Q: How does a small helical protein grip a surface where exposed hydrophobic side chains lie among arginines? It has to cover the nonpolar patches while accommodating the charges beside them. Here the surface belongs to the ribonuclease VapC from Mycobacteriaceae, and the binder has 90 residues.

The target sequence is: MGRSSTTTRSGSYGLAINAEHVLVDTSAALALAQRENPFHRAARARLLSCRRGMSGHAAVELLSVLTRLPPPQRLSPAAALRLEVTNFPDSRFLSATDTADLLQEFVQAGLAGGALYDGLVGAAAREHKLPLITCDRRAEPTYRVLGVTYELLLPHGGAT

The starting binder is: SEEEKKEKLKKAVAKFLDKVDKLEDKVDKVLKSGDKEEKEKVFEEVEKAVEELGKALAEFEEFKDEKDYWMLAFLYGMANFDLELLKYNN

A model of the two together, with the target as the first chain:
């Protein structure tokens, strides 16, 4: 009686406790930063134990948004930068890459208007092969067409 | 030992998770109420928490690959955010 045996490498206990490195777009970053954000609980649960960074253009976009919020959420530019760096210390950016080739890809993919900025965000995550966490369903078509590995968060209790 | 330090890190995370959760409630209340005396009291509590969390992160820096380290870093980030909100909107 023949018996086929495949030795499977046992799981690495150390890997189970190591932090996952993830990138966020502006929607997920705001969700984490703002307690009253509908996605706050979902972002906290997903990101609490992760090594976190901003994905490309989203780093600049977060600063813009935080400095333009109405009181009492408005921050000075210096405070907004401190918040960003403190909460997202492992950001990744597009390399000194051929932007003309990337723009051609965006146009061929049908990206227009605000979706072009989502393209920049997604392209950074794709280049670094890191998962992108987003709360923005409107960005999904862009991330999908560019082949970005992404995860969409849903609001806790609101998504039933 | 490394094992003893990891256990100390886990205990620090549990401690600061509880402390920061309670501070979040206080910050939310004082930002809504606008009570100046309570804002000042909460500001001092948050400021102390930021200082303590910063020292804890420095103490456990060798564990930057660990989930528990990043949970501690998260709590530090939240406390810093609260501090800046109280400063700017005071």
């Amino acid at each position: 009686m023949g018996r086929s045996s495949t030795t499977t490498r046992s799981g690495s206990y150390g890997l189970a406790i190591n932090a996952e490195h993830v990138l966020v777009d502006t929607s997920a970053a705001l969700a984490l930063a703002q307690r009253e954000n509908p996605f706050h609980r979902a972002a906290r649960a997903r990101l609490l134990s992760c090594r976190r960074g901003m994905s490309g253009h989203a780093a600049v976009e977060l600063l813009s948004v935080l400095t333009r919020l109405p009181p009492p959420q408005r921050l000075s530019p210096a405070a907004a930068l401190r918040l960003e760096v403190t909460n997202f210390p492992d950001s990744r950016f597009l390399s000194a890459t051929d932007t003309a080739d990337l723009l051609q890809e965006f146009v061929q993919a049908g990206l227009a208007g605000g979706a072009l900025y989502d393209g920049l965000v997604g392209a950074a995550a794709r280049e670094h092969k890191l998962p992108l966490i987003t709360c923005d369903r409107r960005a999904e078509p862009t991330y999908r067409v560019l082949g970005v590995t992404y995860e969409l968060l849903l609001p806790h209790g609101g998504a039933t | 030992s490394e094992e003893e330090k990891k256990e100390k890190l886990k205990k620090a995370v549990a401690k600061f998770l509880d402390k920061v959760d309670k501070l979040e409630d206080k910050v939310d209340k004082v930002l809504k109420s606008g009570d100046k005396e309570e804002k000042e009291k909460v500001f001092e509590e948050v400021e102390k928490a930021v200082e303590e969390l910063g020292k804890a992160l420095a103490e456990f820096e060798e564990f930057k690959d660990e989930k528990d380290y990043w949970m501690l870093a998260f709590l530090y980030g939240m406390a810093n955010f609260d501090l800046e909100l109280l400063k700017y909107n005071n």

A: All structures and outcomes discussed here come from computation, with no experimental measurement behind them. In the starting model, the binder's third helix lies across the target, with Trp70, Met71, Phe74, Phe81 and Tyr88 against the surface. Binder Asp21 pairs with target Arg44, Glu24 and Asp82 with Arg35, and Glu84 with Arg82. Each trial is compared with the parent sequence, meaning the best design up to that point.

Q: What does D28Y+W70R do?

A: Computed binding goes down sharply. In the parent sequence, Asp28 of the first helix sits near the like-charged target Glu36, while Trp70 covers target Ala19, Ser49, Cys50, Arg51 and Pro89. The variant cannot be placed reliably, so its contacts are unknown. An arginine beside Arg51 might be repelled, but the two replacements cannot be judged separately.

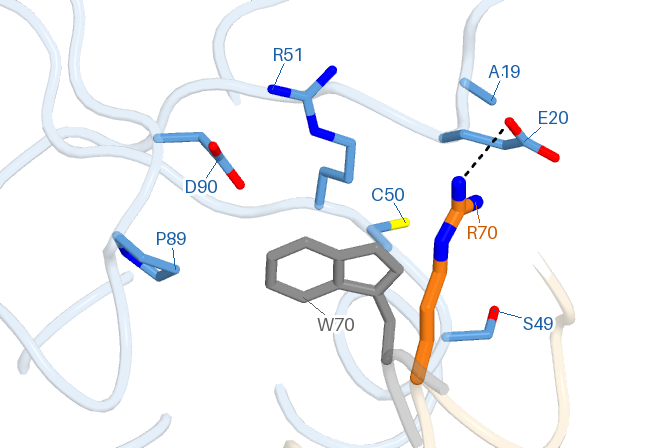
W70R near target Ala19, Cys50, Arg51 and Pro89, with the old side chain in gray, the new one in orange and target residues in blue. In every panel, a dashed line is a polar contact in that particular model; the discussion ignores those that don't recur across predictions.

Q: And G77L+Y88Q, both in the third helix?

A: That pair comes out far behind in the prediction, again without a trustworthy binding mode. Binder Gly77 originally just grazes target Thr86 and Asn87, and Tyr88 rests against target Arg74, Leu75 and Ser76. Leucine may need more room than the glycine leaves, though the glutamine could also contribute.

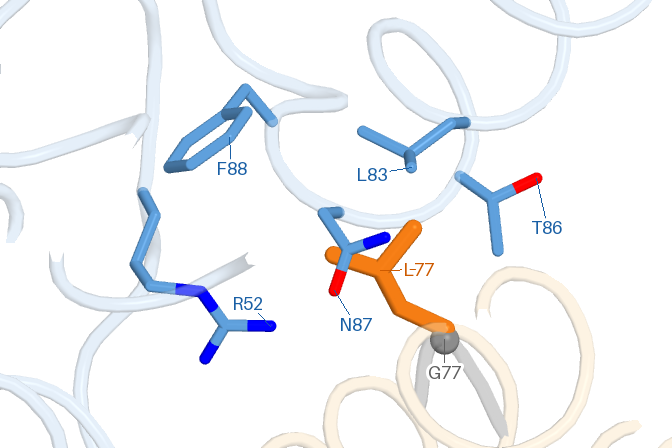
G77L near target Leu83, Thr86 and Asn87, with the variant laid onto the earlier pose.

Q: How does L17N fare in the first helix?

A: Computed binding goes down. Leucine and asparagine both make only marginal contact with target Arg44, so the contacts do not explain it. Asparagine is more polar and a poorer helix former, and may unsettle the binder itself.

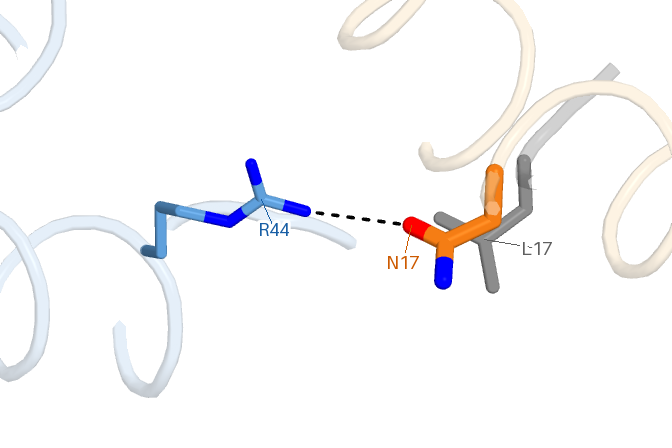
L17N beside target Arg44.

Q: What about F81T, in the third helix?

A: It comes out ahead in the prediction. Binder Phe81 lies against target Ala33 and Leu83. Threonine gives up Ala33, keeps Leu83 and adds a hydrogen bond to Asn87, while binder Asp28 gains contact with target Arg35. A side chain with both a methyl and a hydroxyl seems suited to this border between nonpolar and polar surface. F81T enters the parent sequence.

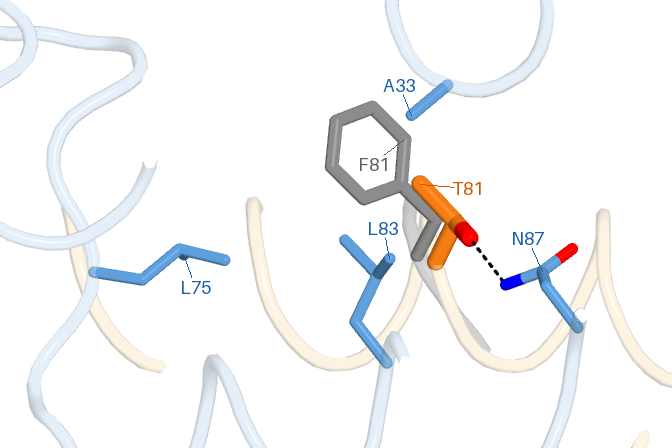
F81T among target Ala33, Leu83 and Asn87.

Q: What happens with F74L, in the same helix?

A: Computed binding stays about level. Binder Phe74 reaches target Leu32, Arg44, Leu48 and Arg52. Leucine retains the latter two and exchanges the others for Leu47, and binder Asp28 is again near target Glu36. Either hydrophobic side chain apparently serves this leucine-rich patch. The parent sequence keeps Phe74.

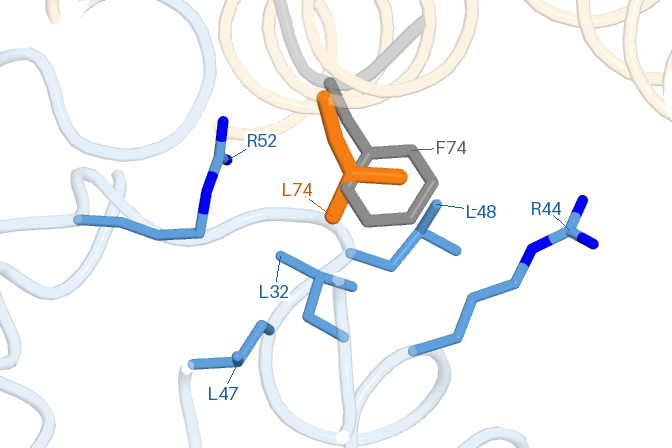
F74L with target Leu32, Arg44, Leu47, Leu48 and Arg52.

Q: What is the effect of W70Q?

A: Computed binding goes up. Glutamine keeps tryptophan's contacts with target Ala19, Cys50 and Arg51, but loses Ser49 and Pro89. Nearby, binder Asp65 forms a salt bridge with Arg51, Lys67 reaches Ala19, and Phe74 reaches Leu47. A slimmer, neutral side chain may let its neighbours settle closer. W70Q is carried forward.

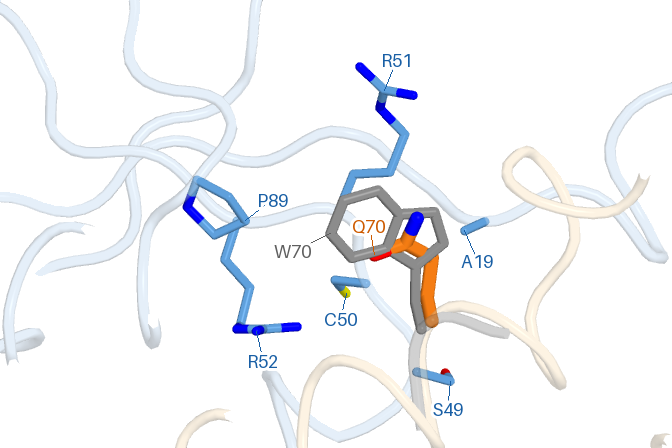
W70Q beside target Ala19, Ser49, Cys50, Arg51 and Pro89.

Q: Where does N80V+Y88A land?

A: Ahead of the parent sequence in the prediction. Binder Asn80 touches target Thr86, and valine extends that contact to Arg82. Tyr88, by now against target Leu75, Ser76 and Ala79, becomes an alanine that only brushes Pro72, Arg74 and Leu75. Binder Met78 also gains contact with target Arg44, while Glu84 loses some with Arg82. Valine may suit the nonpolar parts of threonine and arginine, or removing the ring may ease the fit, but neither replacement is isolated. Both join the parent sequence.

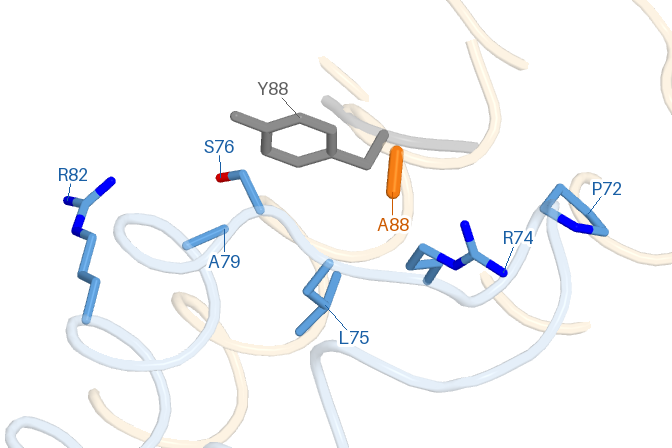
Y88A near target Pro72, Arg74, Leu75, Ser76 and Ala79.

Q: What does reversing a charge with K67E do?

A: It leaves computed binding essentially unchanged. Binder Lys67, early in the third helix, hydrogen-bonds to the backbone of target Ala16 and touches Ile17, Asn18, Ala19 and Ser49. Glutamate loses Ala16 and Asn18 but keeps the rest, including a backbone-to-backbone hydrogen bond with Ile17, and binder Glu66 picks up Ala16. The positive charge therefore seems dispensable. Lys67 stays.

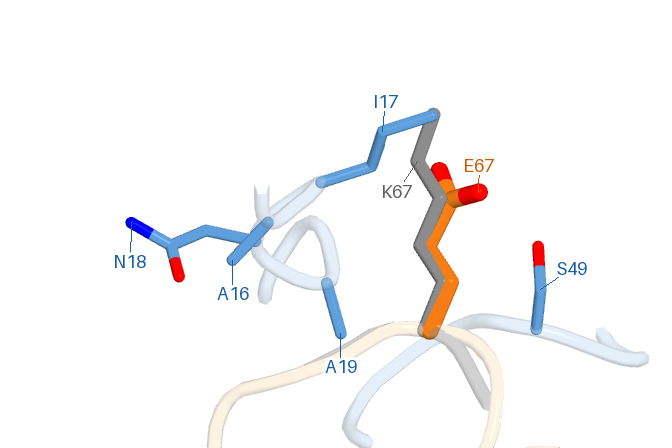
K67E along target Ala16, Ile17, Asn18, Ala19 and Ser49.

Q: How about E24D+D65L?

A: The prediction has it roughly even with the parent sequence. In the first helix, Asp24 preserves the glutamate's salt bridge with target Arg35. In the binder's loop, Leu65 keeps the backbone hydrogen bond to target Ala19 and leans on Arg51. Elsewhere, binder Asp28 pairs with Arg35 and Glu84 regains contact with Arg82, while Met78 leaves Arg44. With the main polar links intact, the smaller shifts may cancel. Neither replacement is kept.

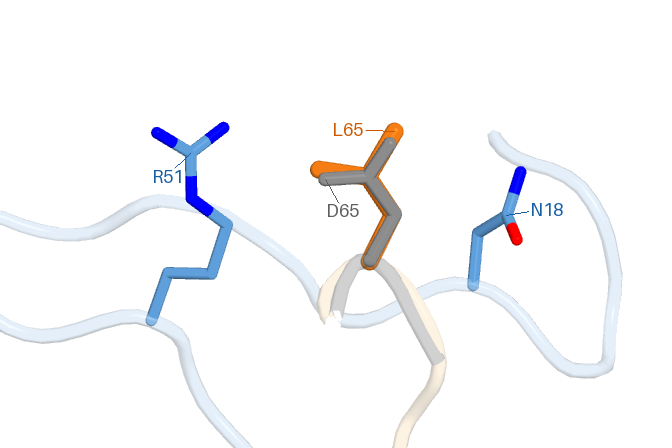
D65L near target Asn18 and Arg51.

Q: What comes of K67M+V80A?

A: Computed binding goes down. Binder Met67 retains the backbone bond to target Ile17 but loses the Ala16 hydrogen bond and the Asn18 contact. Ala80 still touches target Thr86 but no longer reaches Arg82. Since K67E sheds the same contacts at little predicted cost, suspicion falls on the smaller residue at 80, although methionine itself could be responsible.

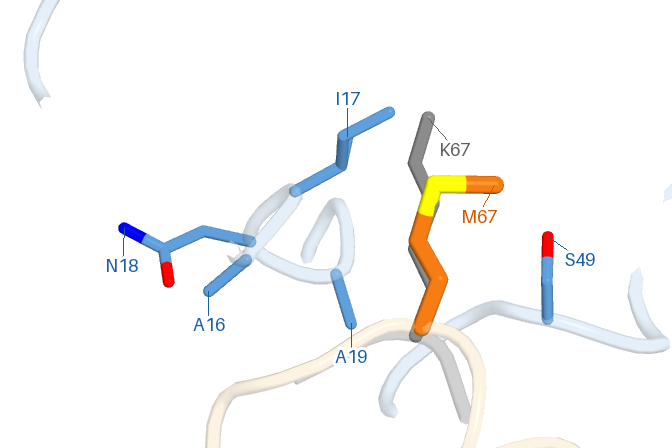
K67M with target Ala16, Ile17, Asn18, Ala19 and Ser49.

Q: And K67M+V80E?

A: This pair comes out behind in the prediction too. Binder Met67 behaves as before, while Glu80 keeps valine's contacts with target Arg82 and Thr86 and adds a salt bridge to Arg82. That ion pair is not enough, perhaps because partly burying a carboxylate costs it water. With K67M in both trials, the loss cannot be pinned on position 80. The parent sequence retains Lys67 and Val80.

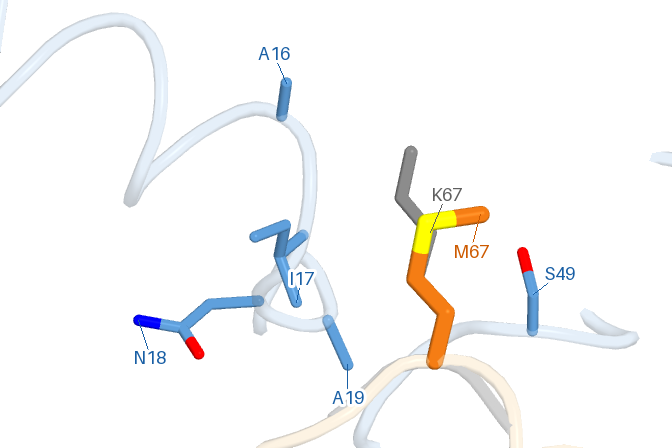
K67M, from the variant with V80E, beside target Ala16, Ile17, Asn18 and Ser49.

Q: What does M78L change in the third helix?

A: Very little in computed binding. Binder Met78 rests against target Arg44, whereas leucine only skims Leu32, Arg44 and Asn87. Binder Glu24 gains a salt bridge with Arg44, which may compensate for the looser fit. Met78 remains.

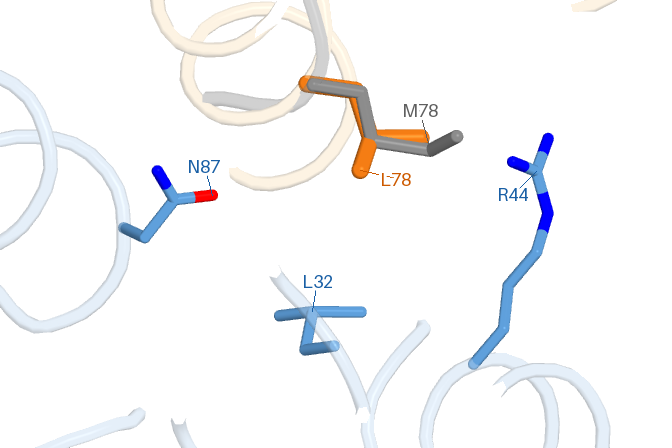
M78L near target Leu32, Arg44 and Asn87.

Q: How does K67Y+F74L turn out?

A: Computed binding goes down by a large margin, and the binder moves on the target. Tyr67 abandons the loop around target Ile17, instead hydrogen-bonding to target Glu84 and touching Phe93. Leu74 meets target Val60, away from the Leu32, Leu47 and Leu48 patch that phenylalanine covers. F74L alone is about neutral in an earlier parent sequence, which suggests that the bulky tyrosine, or the combination, disrupts the fit.

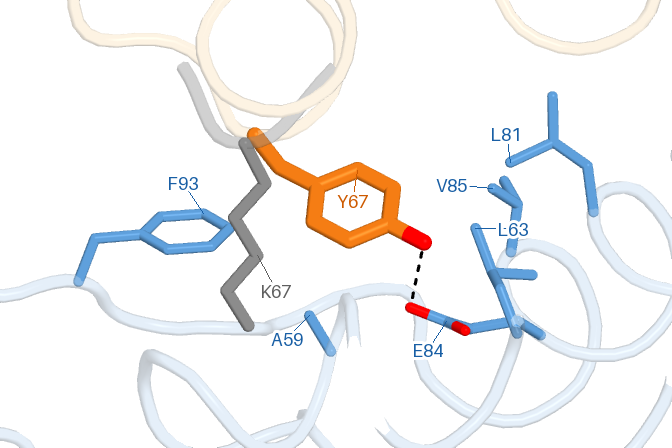
K67Y near target Glu84 and Phe93, with the old binder laid onto the new pose.

Q: What about K6R, early in the first helix?

A: The prediction shows no appreciable difference. Binder Lys6 is at the fringe of target Ile17, and arginine makes no lasting contact. The replacement conserves charge at a peripheral position, and it is not adopted.

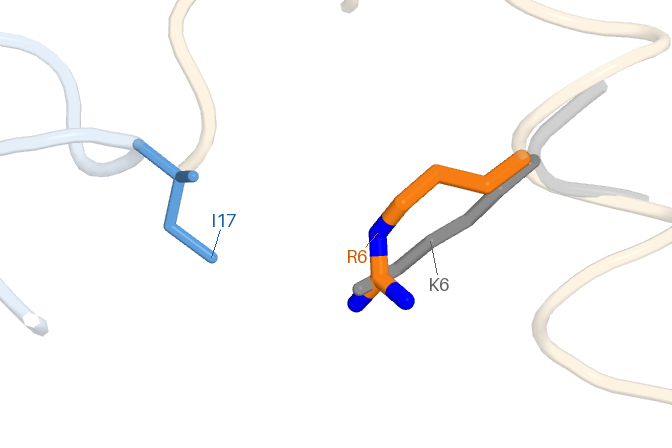
K6R near target Ile17.

Q: What does K64E do in the binder's loop?

A: Computed binding holds about steady. Lys64 has no consistent partner on the target, while glutamate forms a salt bridge with target Arg51. An exposed ion pair competes with water, which may explain why it adds so little. The parent sequence keeps Lys64.

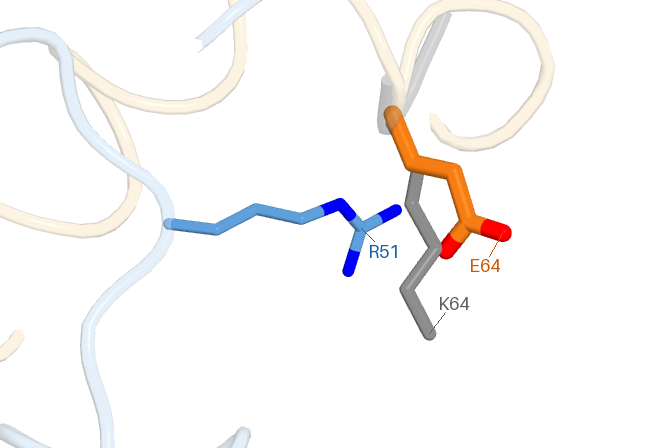
K64E beside target Arg51.

Q: And E66L, in the same loop?

A: It comes out about even in the prediction. Binder Glu66 touches target Ile17, and leucine touches Ala16 instead. Neighbouring Lys67 loses its Ala16 hydrogen bond and its Asn18 contact, again suggesting that these are expendable. Glu66 is retained.

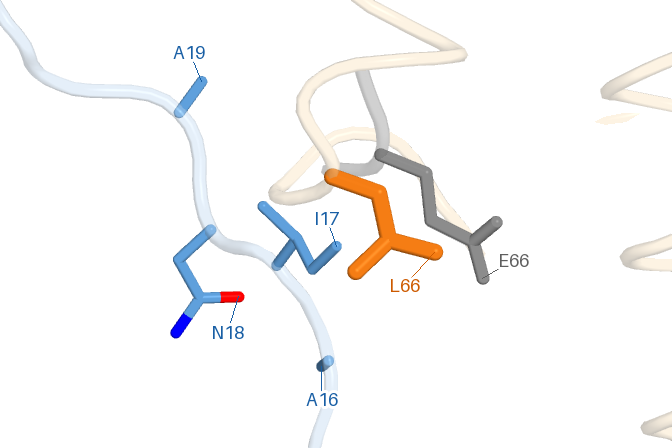
E66L along target Ala16, Ile17, Asn18 and Ala19.

Q: Which design is best overall?

A: The one carrying W70Q+N80V+F81T+Y88A. It comes out far ahead of the start in the prediction, with a confidently modelled interface.

Its sequence is: SEEEKKEKLKKAVAKFLDKVDKLEDKVDKVLKSGDKEEKEKVFEEVEKAVEELGKALAEFEEFKDEKDYQMLAFLYGMAVTDLELLKANN

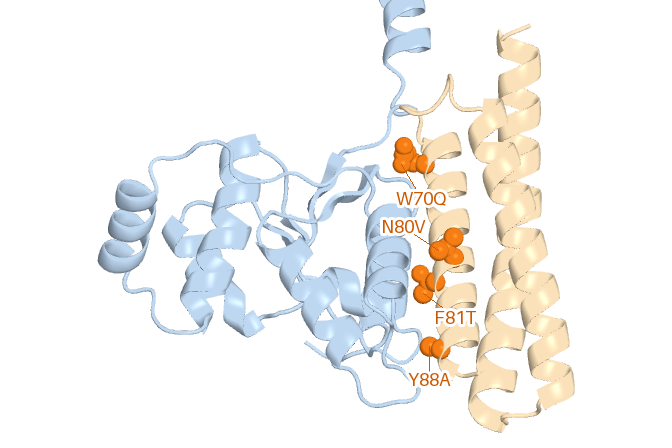
The final complex, with the target in pale blue, the binder in pale orange and side chains that differ from the start as orange spheres.

Q: What does this target want from a binder?

A: The predictions favor a third helix that is hydrophobic over the target's leucines and more compact or polar around them. Binder Met71 and Phe74 cover the patch around target Leu48, with leucine also tolerated at 74. Glutamine is preferred to tryptophan at 70, beside target Arg51, and threonine to phenylalanine at 81, where it meets both Leu83 and Asn87. Val80 and Ala88 are favored as a pair.

Around that core, the modelled interface uses acidic binder residues: Asp21 for target Arg44, Glu24 and Asp82 for Arg35, and Glu84 for Arg82. The backbone at binder positions 65 and 67 bonds to target Ala19 and Ile17, and tolerates some variety in the side chains there.

The predictions argue against asparagine at binder position 17. They also suggest caution with arginine at 70, bulk at 77, methionine or tyrosine at 67, and alanine or glutamate at 80, although each appears only alongside another replacement. An extra salt bridge or a larger aromatic surface does not by itself promise stronger computed binding at this site.